User: The target is an SCO family protein from Rhodobacterales.

Target sequence: MNMRMRLWVFVTMPFIACANLAAGEQLSLPDAPVTDAFYQTEGFVSRLQGAGTVIVSFSFIECTTLCPITNVILAEVDDRIVAEGLPLTIVTLTIDPVNDTPEKLAEAAQAVGASDRWLWLTAAPMDTFLLLDSLGLPPGPIEDHNPMLLIGNVGSGEFQRLVGLPEPDGLIDLAMGF

Starting minibinder: MTKEEIEKAAKYLAGQYFPDFTDSESADEVYDLILELMEGLKDELTPDEFEELADAVFELLKEQ

The two are predicted to dock like this:
Amino acid sequence: MNMRMRLWVFVTMPFIACANLAAGEQLSLPDAPVTDAFYQTEGFVSRLQGAGTVIVSFSFIECTTLCPITNVILAEVDDRIVAEGLPLTIVTLTIDPVNDTPEKLAEAAQAVGASDRWLWLTAAPMDTFLLLDSLGLPPGPIEDHNPMLLIGNVGSGEFQRLVGLPEPDGLIDLAMGF
Amino acid sequence: MTKEEIEKAAKYLAGQYFPDFTDSESADEVYDLILELMEGLKDELTPDEFEELADAVFELLKEQ
């Protein structure tokens, strides 16, 4: 008397987590010419492709509200990148290419004590606007935007978007996970 | 530049440099302000691209 029960293992589908829960997004970035605070011009992707993980910030020189707060956070991150030899690069891309010259960017970078691991970039206005669109910074008044950072890799095009004012340690932990 | 690229750039110019635009100004005054803004872009664009961008900015401001 040996009853073999056929166990119907319902392999109930593991809930396939929706693919839209992924932490990053894929960006298609143009290699638009960008100029740094030292008048070095190179394509945006070309300049950053070997830079490891990048932290992209958006700013303009006449910003007197949230940009100074963001720059204090990024200055602490920059100090830690240098002190610990972290494979991270900070990028500040101007959103006001009509008024923000390389000289003005150099003055702002010096005022916050930016290291050579913190790039301050401008471009021709048309290249800037197309680059901002590709990075997903919406058009509109700058003071109407919440602070936004992009963390990722320009070579792969994989980025995570962060809205708000992060703690420096949290930003580093996120960037080191790329 | 493509038409789509000009239209994208027009949105950034209108949104960033005319955020408080009102319709109290005449069409001629508005267009003159756009041309004053764009004077610094003159060497980056062909004459046709410059006119197309200026017209696109103007149309966006009129839609507000």
């Amino acid at each position: 008397m040996n009853m073999r029960m056929r166990l119907w293992v319902f392999v109930t589908m593991p809930f396939i987590a929706c693919a839209n829960l992924a932490a990053g997004e894929q960006l298609s970035l143009p290699d638009a010419p960008v100029t740094d605070a030292f008048y070095q011009t190179e394509g945006f992707v070309s300049r950053l492709q070997g830079a490891g993980t990048v932290i992209v910030s958006f700013s303009f020189i006449e910003c007197t509200t949230l940009c100074p707060i963001t720059n204090v956070i990024l200055a602490e991150v920059d100090d830690r990148i240098v002190a610990e030899g972290l494979p991270l690069t900070i990028v500040t891309l101007t959103i006001d290419p009509v008024n923000d010259t390389p000289e003005k960017l150099a003055e702002a970078a010096q005022a916050v004590g930016a290291s050579d691991r913190w790039l301050w970039l401008t471009a021709a206005p048309m290249d800037t606007f197309l680059l901002l669109d590709s990075l997903g910074l919406p058009p509109g008044p700058i003071e109407d935007h919440n602070p936004m950072l992009l963390i990722g890799n320009v070579g792969s095009g994989e980025f995570q978007r962060l809205v708000g004012l992060p703690e420096p340690d949290g930003l580093i932990d996120l960037a080191m996970g790329f | 530049m493509t038409k789509e690229e000009i239209e994208k750039a027009a949105k950034y110019l209108a949104g960033q440099y005319f955020p408080d635009f009102t319709d109290s100004e005449s069409a001629d005054e508005v267009y003159d302000l756009i041309l004053e803004l764009m004077e610094g872009l003159k060497d980056e664009l062909t004459p046709d691209e410059f006119e197309e961008l200026a017209d696109a900015v103007f149309e966006l401001l009129k839609e507000q």

All structures and binding effects here are a model's predictions, not measurements.

What outcome would you anticipate from changing the binder's lysine 8 to arginine?

Reply: A predicted improvement, making this the working design. Lysine forms a salt bridge with the target's Asp133, whereas arginine lies against both Asp133 and Leu130 without that bridge. Its broader reach may outweigh this loss and two lost contacts with the target's Met126.

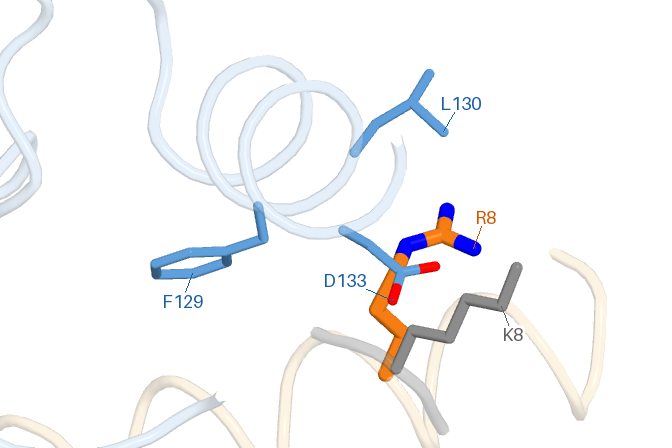
Lysine 8 to arginine near Leu130 and Asp133, with the old side chain gray, the new orange and target residues blue. In every panel, a dashed line is a polar contact in that particular model; a bond that most other predictions lack is treated as absent in the text.

User: Does tyrosine 12 to methionine strengthen the binder's hold?

Reply: No, predicted binding is far weaker, with no reliable pose. Tyrosine nestles among the target's Phe129, Leu132, Asp133, Pro138 and Pro139, hydrogen bonding to the backbone of Asp133 and Leu137. Methionine offers neither a ring nor a good hydrogen bond donor.

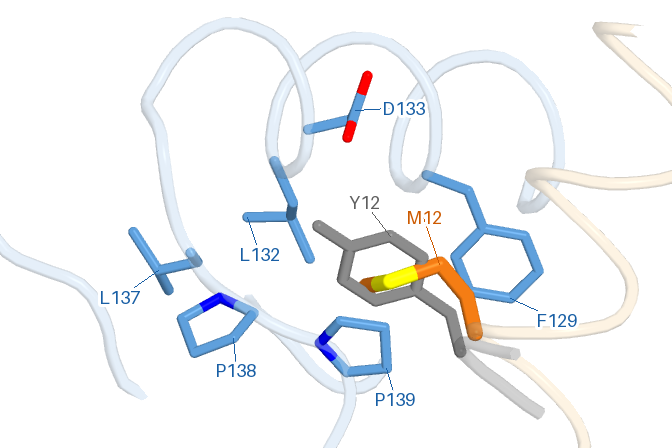
Tyrosine 12 to methionine near the target's Phe129, Asp133 and Pro139.

User: Is combining lysine 11 to glutamine, leucine 37 to phenylalanine and glutamate 44 to aspartate beneficial?

Reply: No, it is predicted to be detrimental. Positions 11 and 37 keep their respective target partners, Pro139 and Val98, but the shorter Asp44 largely withdraws from the target's Ala124, Pro125 and Met126. That may contribute, though no edit can be singled out.

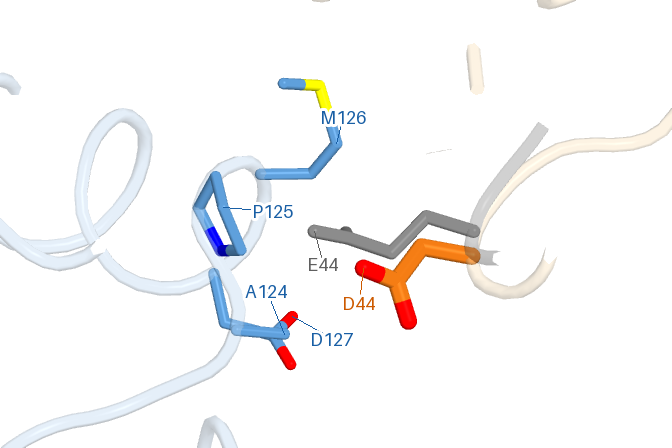
Glutamate 44 to aspartate near the target's Ala124 to Asp127.

User: What would you expect from glutamine 16 to tyrosine, leucine 41 to serine and glutamate 44 to glutamine together?

Reply: A large predicted improvement, and all three enter the working design. Gln16 contacts only the target's Ile95, while tyrosine also reaches Leu132, Pro139, Gly140 and Ile142 and hydrogen bonds to Pro138's backbone. Ser41 adds a hydrogen bond to the target's Met126 backbone, and Gln44 trades packing for one to Asp127, which glutamate might repel. Their separate contributions are unresolved.

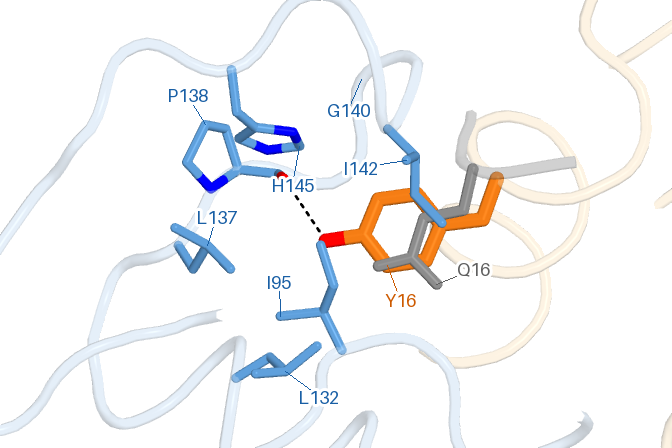
Glutamine 16 to tyrosine near the target's Ile95, Pro138 and Ile142.

User: Does methionine 38 to leucine strengthen binding?

Reply: No, predicted binding drops sharply, and the model cannot place the binder with confidence. Methionine rests on the target's Pro125, Met126 and Phe129. Leucine is also hydrophobic, but perhaps too short and branched to fit.

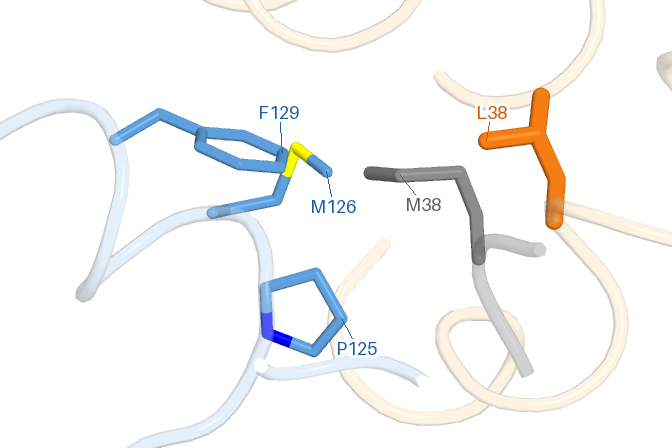
Methionine 38 to leucine near the target's Pro125, Met126 and Phe129.

User: Can leucine 13 to asparagine be regarded as beneficial?

Reply: No, it is modelled as highly detrimental, leaving no dependable pose. Leucine lies against the target's Phe129, a nonpolar surface that probably cannot satisfy asparagine's amide.

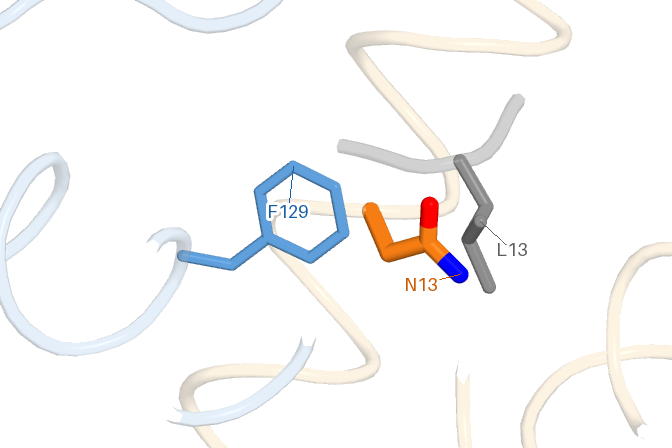
Leucine 13 to asparagine near the target's Phe129.

User: What would you anticipate from alanine 9 to phenylalanine?

Reply: A predicted decline. The ring keeps alanine's contacts with the target's Met126 and Phe129 and adds Leu130, but the binder's Tyr16 loses Leu132 and Pro139. Bulk here may nudge the helix out of place.

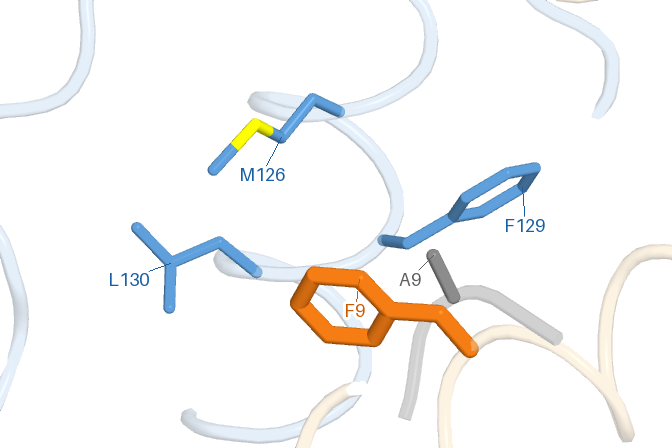
Alanine 9 to phenylalanine near the target's Met126, Phe129 and Leu130.

User: Does glycine 40 to aspartate tighten the hold?

Reply: Yes, predicted binding strengthens, and the working design takes this edit. Both residues merely graze the target's Ala124 and Pro125, and the binder's Tyr16 loses Leu132, so contacts don't explain the gain. Aspartate might steady the binder's loop.

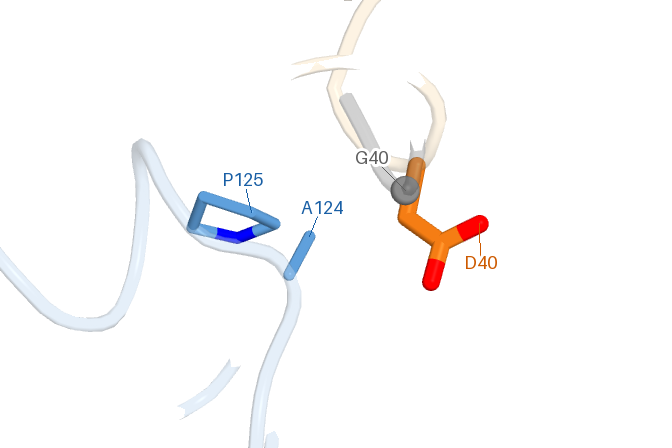
Glycine 40 to aspartate near the target's Ala124 and Pro125.

User: Is isoleucine 6 to alanine helpful?

Reply: No, it is predicted to be very harmful, with no convincing pose. Isoleucine only brushes the target's Met126, so its role may be to hold the binder's own helices together.

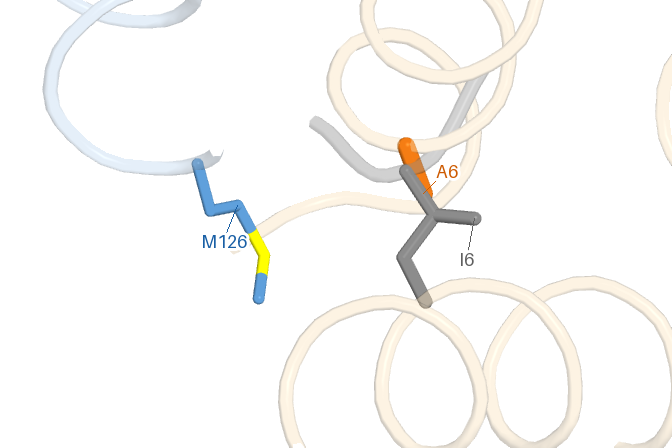
Isoleucine 6 to alanine near the target's Met126.

User: What would you expect from methionine 1 to leucine?

Reply: Essentially no predicted change, so Met1 stays. Leucine retains the target's Met126 but loses Leu130, suggesting this terminal contact is dispensable.

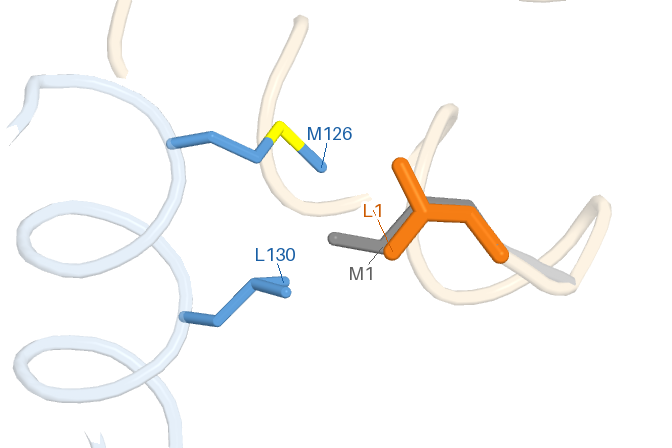
Methionine 1 to leucine near the target's Met126 and Leu130.

User: Does tyrosine 12 to histidine strengthen binding?

Reply: No, predicted binding stays roughly level, and Tyr12 remains. Histidine gives up the target's Leu137 and Pro138 but keeps Phe129, Leu132 and Pro139 and hydrogen bonds to Asp133. Given the methionine variant, a ring with a hydrogen bond donor seems to be what matters.

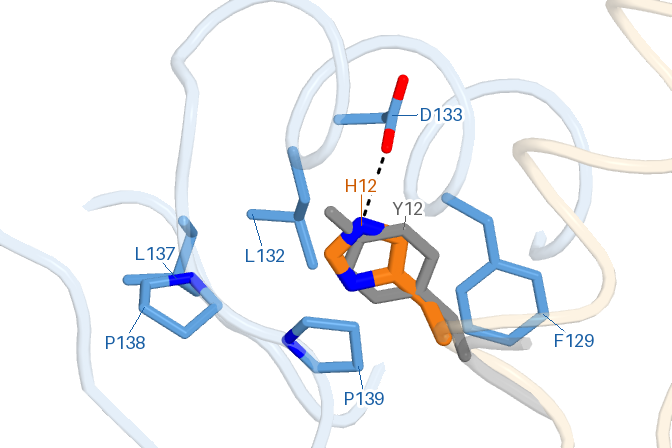
Tyrosine 12 to histidine near the target's Phe129, Asp133 and Pro139.

User: Can glycine 15 to asparagine be considered beneficial?

Reply: No, it is computed to be detrimental. Glycine skims the target's loop from Pro139 to Ile142. Asparagine contacts Pro139 and Gly140 and hydrogen bonds to Pro139's backbone, but the binder's Tyr16 loses both residues and its bond to Pro138. The new side chain apparently displaces its neighbor.

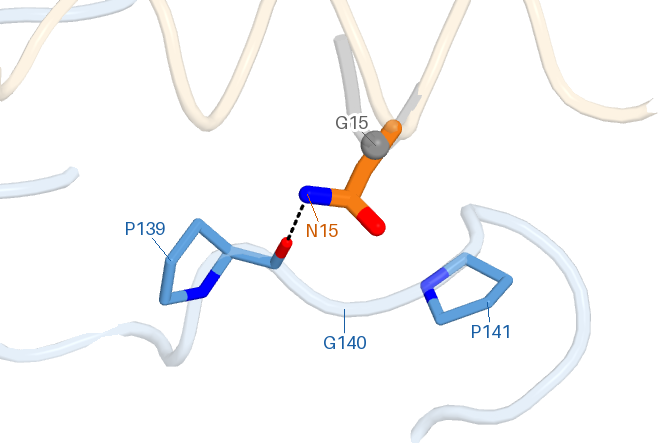
Glycine 15 to asparagine near the target's Pro139, Gly140 and Pro141.

User: What would you anticipate from aspartate 40 to methionine?

Reply: A steep predicted decline. Where aspartate hardly meets the target, methionine reaches Val98 and Pro125. However, the binder's Met38 loses Pro125 and Met126, and Ser41 loses its hydrogen bond, suggesting a costly loop rearrangement.

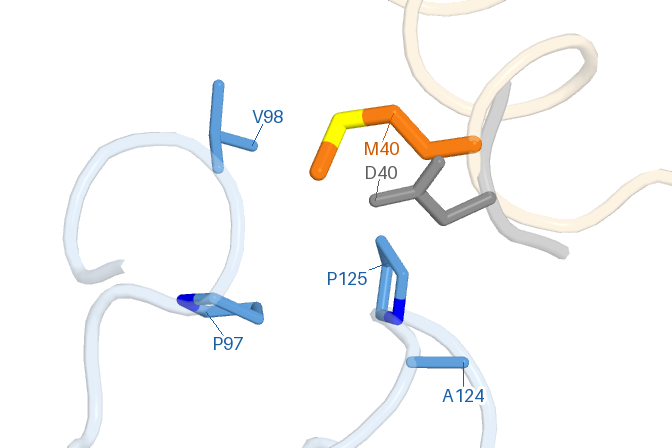
Aspartate 40 to methionine near the target's Val98 and Pro125.

User: Does tyrosine 16 to leucine improve the hold?

Reply: No, predicted binding weakens. Leucine keeps only the target's Ile142, losing Ile95, Pro139, Gly140 and the hydrogen bond to Pro138. Tyrosine's reach and hydroxyl probably both help.

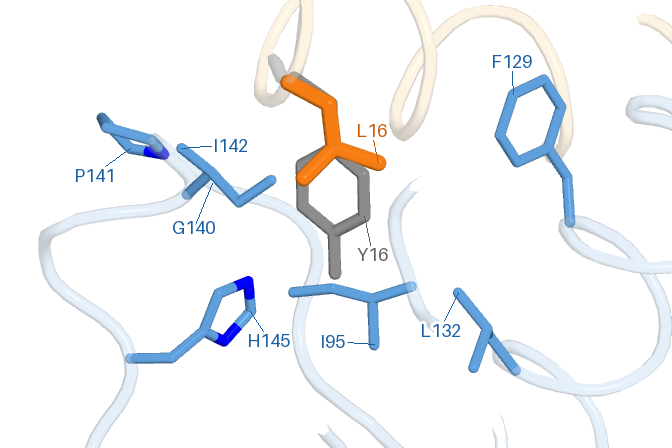
Tyrosine 16 to leucine near the target's Ile95, Gly140 and Ile142.

User: Is leucine 45 to tryptophan beneficial?

Reply: No, it is predicted to be detrimental. Tryptophan presses against the target's Met126, which leucine scarcely reaches, but the binder's Ser41 loses its bond to that residue's backbone. Crowding may be responsible.

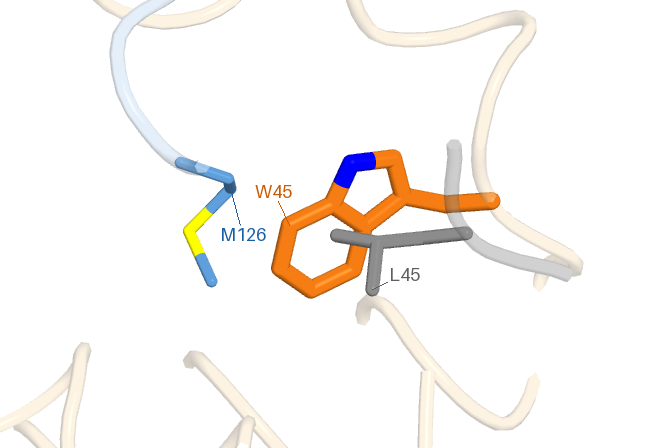
Leucine 45 to tryptophan near the target's Met126.

User: What would you expect from leucine 13 to tyrosine?

Reply: A predicted decline. Both meet the target's Phe129, but with tyrosine the binder's Met38 loses Pro125, and Gln44 replaces Ser41 in bonding to Met126's backbone. Considering asparagine too, this site seems to suit a medium-sized nonpolar residue.

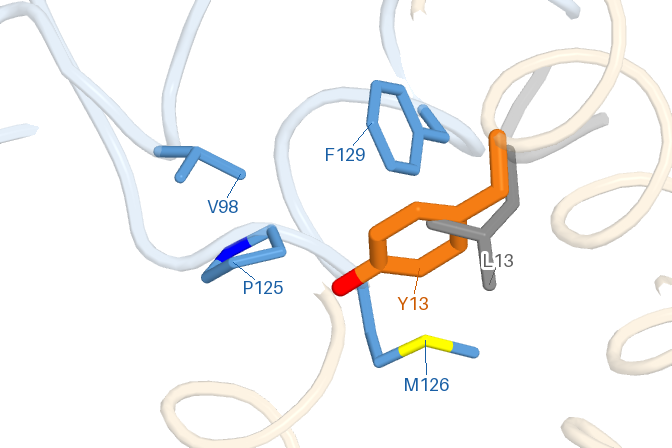
Leucine 13 to tyrosine near the target's Pro125, Met126 and Phe129.

User: Does tyrosine 17 to lysine strengthen binding?

Reply: No, predicted binding is much weaker, and the pose becomes uncertain. Tyrosine hydrogen bonds to the target's Asp96 while covering Val98 and Phe129. Lysine could pair with the aspartate, but probably cannot replace the ring's packing.

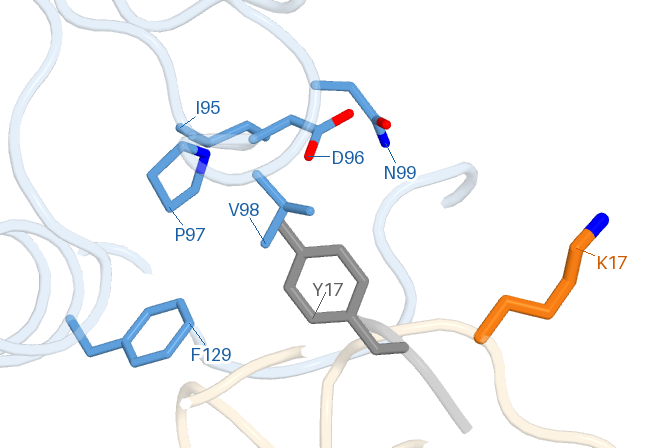
Tyrosine 17 to lysine, laid onto the earlier design's pose, near the target's Asp96, Val98 and Phe129.

User: Can tyrosine 16 to glutamate be regarded as beneficial?

Reply: No, it is predicted to be severely detrimental, with no trustworthy pose. Glutamate would put a charge near the target's nonpolar Ile95 and Ile142 and cannot donate tyrosine's hydrogen bond to Pro138. That may explain why it fares worse than leucine.

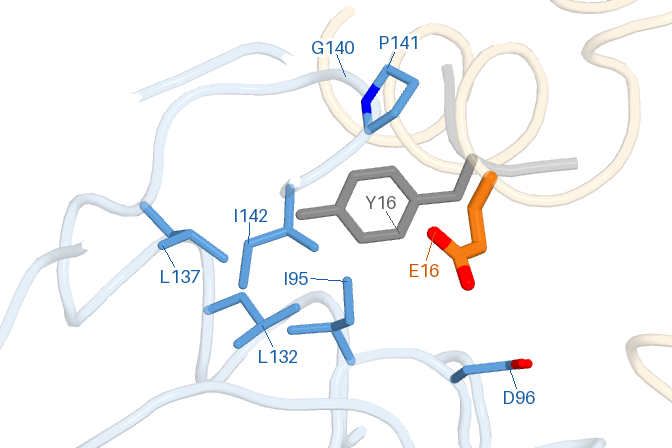
Tyrosine 16 to glutamate near the target's Ile95, Asp96 and Ile142.

User: Which design is best overall, and what does this target want?

Reply: The working design with Arg8, Tyr16, Asp40, Ser41 and Gln44 is best. Its predicted binding is far better than the starting design's, and its interface is confidently modelled.

Final sequence: MTKEEIERAAKYLAGYYFPDFTDSESADEVYDLILELMEDSKDQLTPDEFEELADAVFELLKEQ

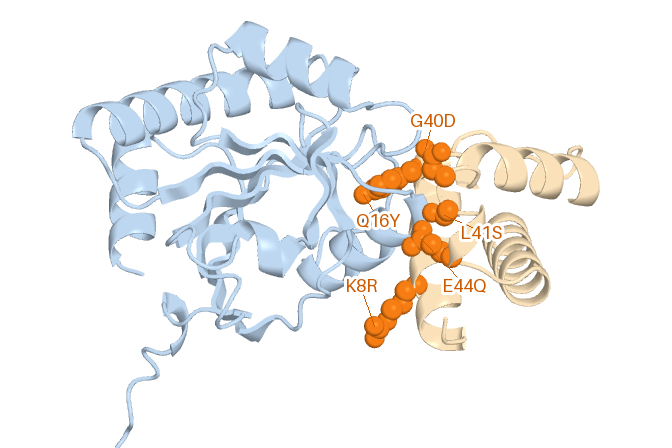
The final complex, with the target pale blue, the binder pale orange and side chains that differ from the start as orange spheres.

The predictions favor hydrogen-bonding rings along the binder's first helix: tyrosine or histidine at 12 by the target's Asp133, Tyr16 between Ile95 and the Pro138 loop, and Tyr17 by Asp96. The target's hydrophobic patch around Pro125, Met126 and Phe129 suits the binder's Leu13 and Met38, with Ile6 probably supporting the fold.

At the edges, they favor the binder's Arg8, whose salt bridge to the target's Asp133 is present in the final model, and a polar binder loop of Asp40, Ser41 and Gln44, though the last two are only assessed alongside Tyr16.

They argue against enlarging binder positions 9, 13, 15 and 45, placing methionine at 40, or removing the rings at 12, 16 and 17. Here, an added contact often costs a more useful one nearby.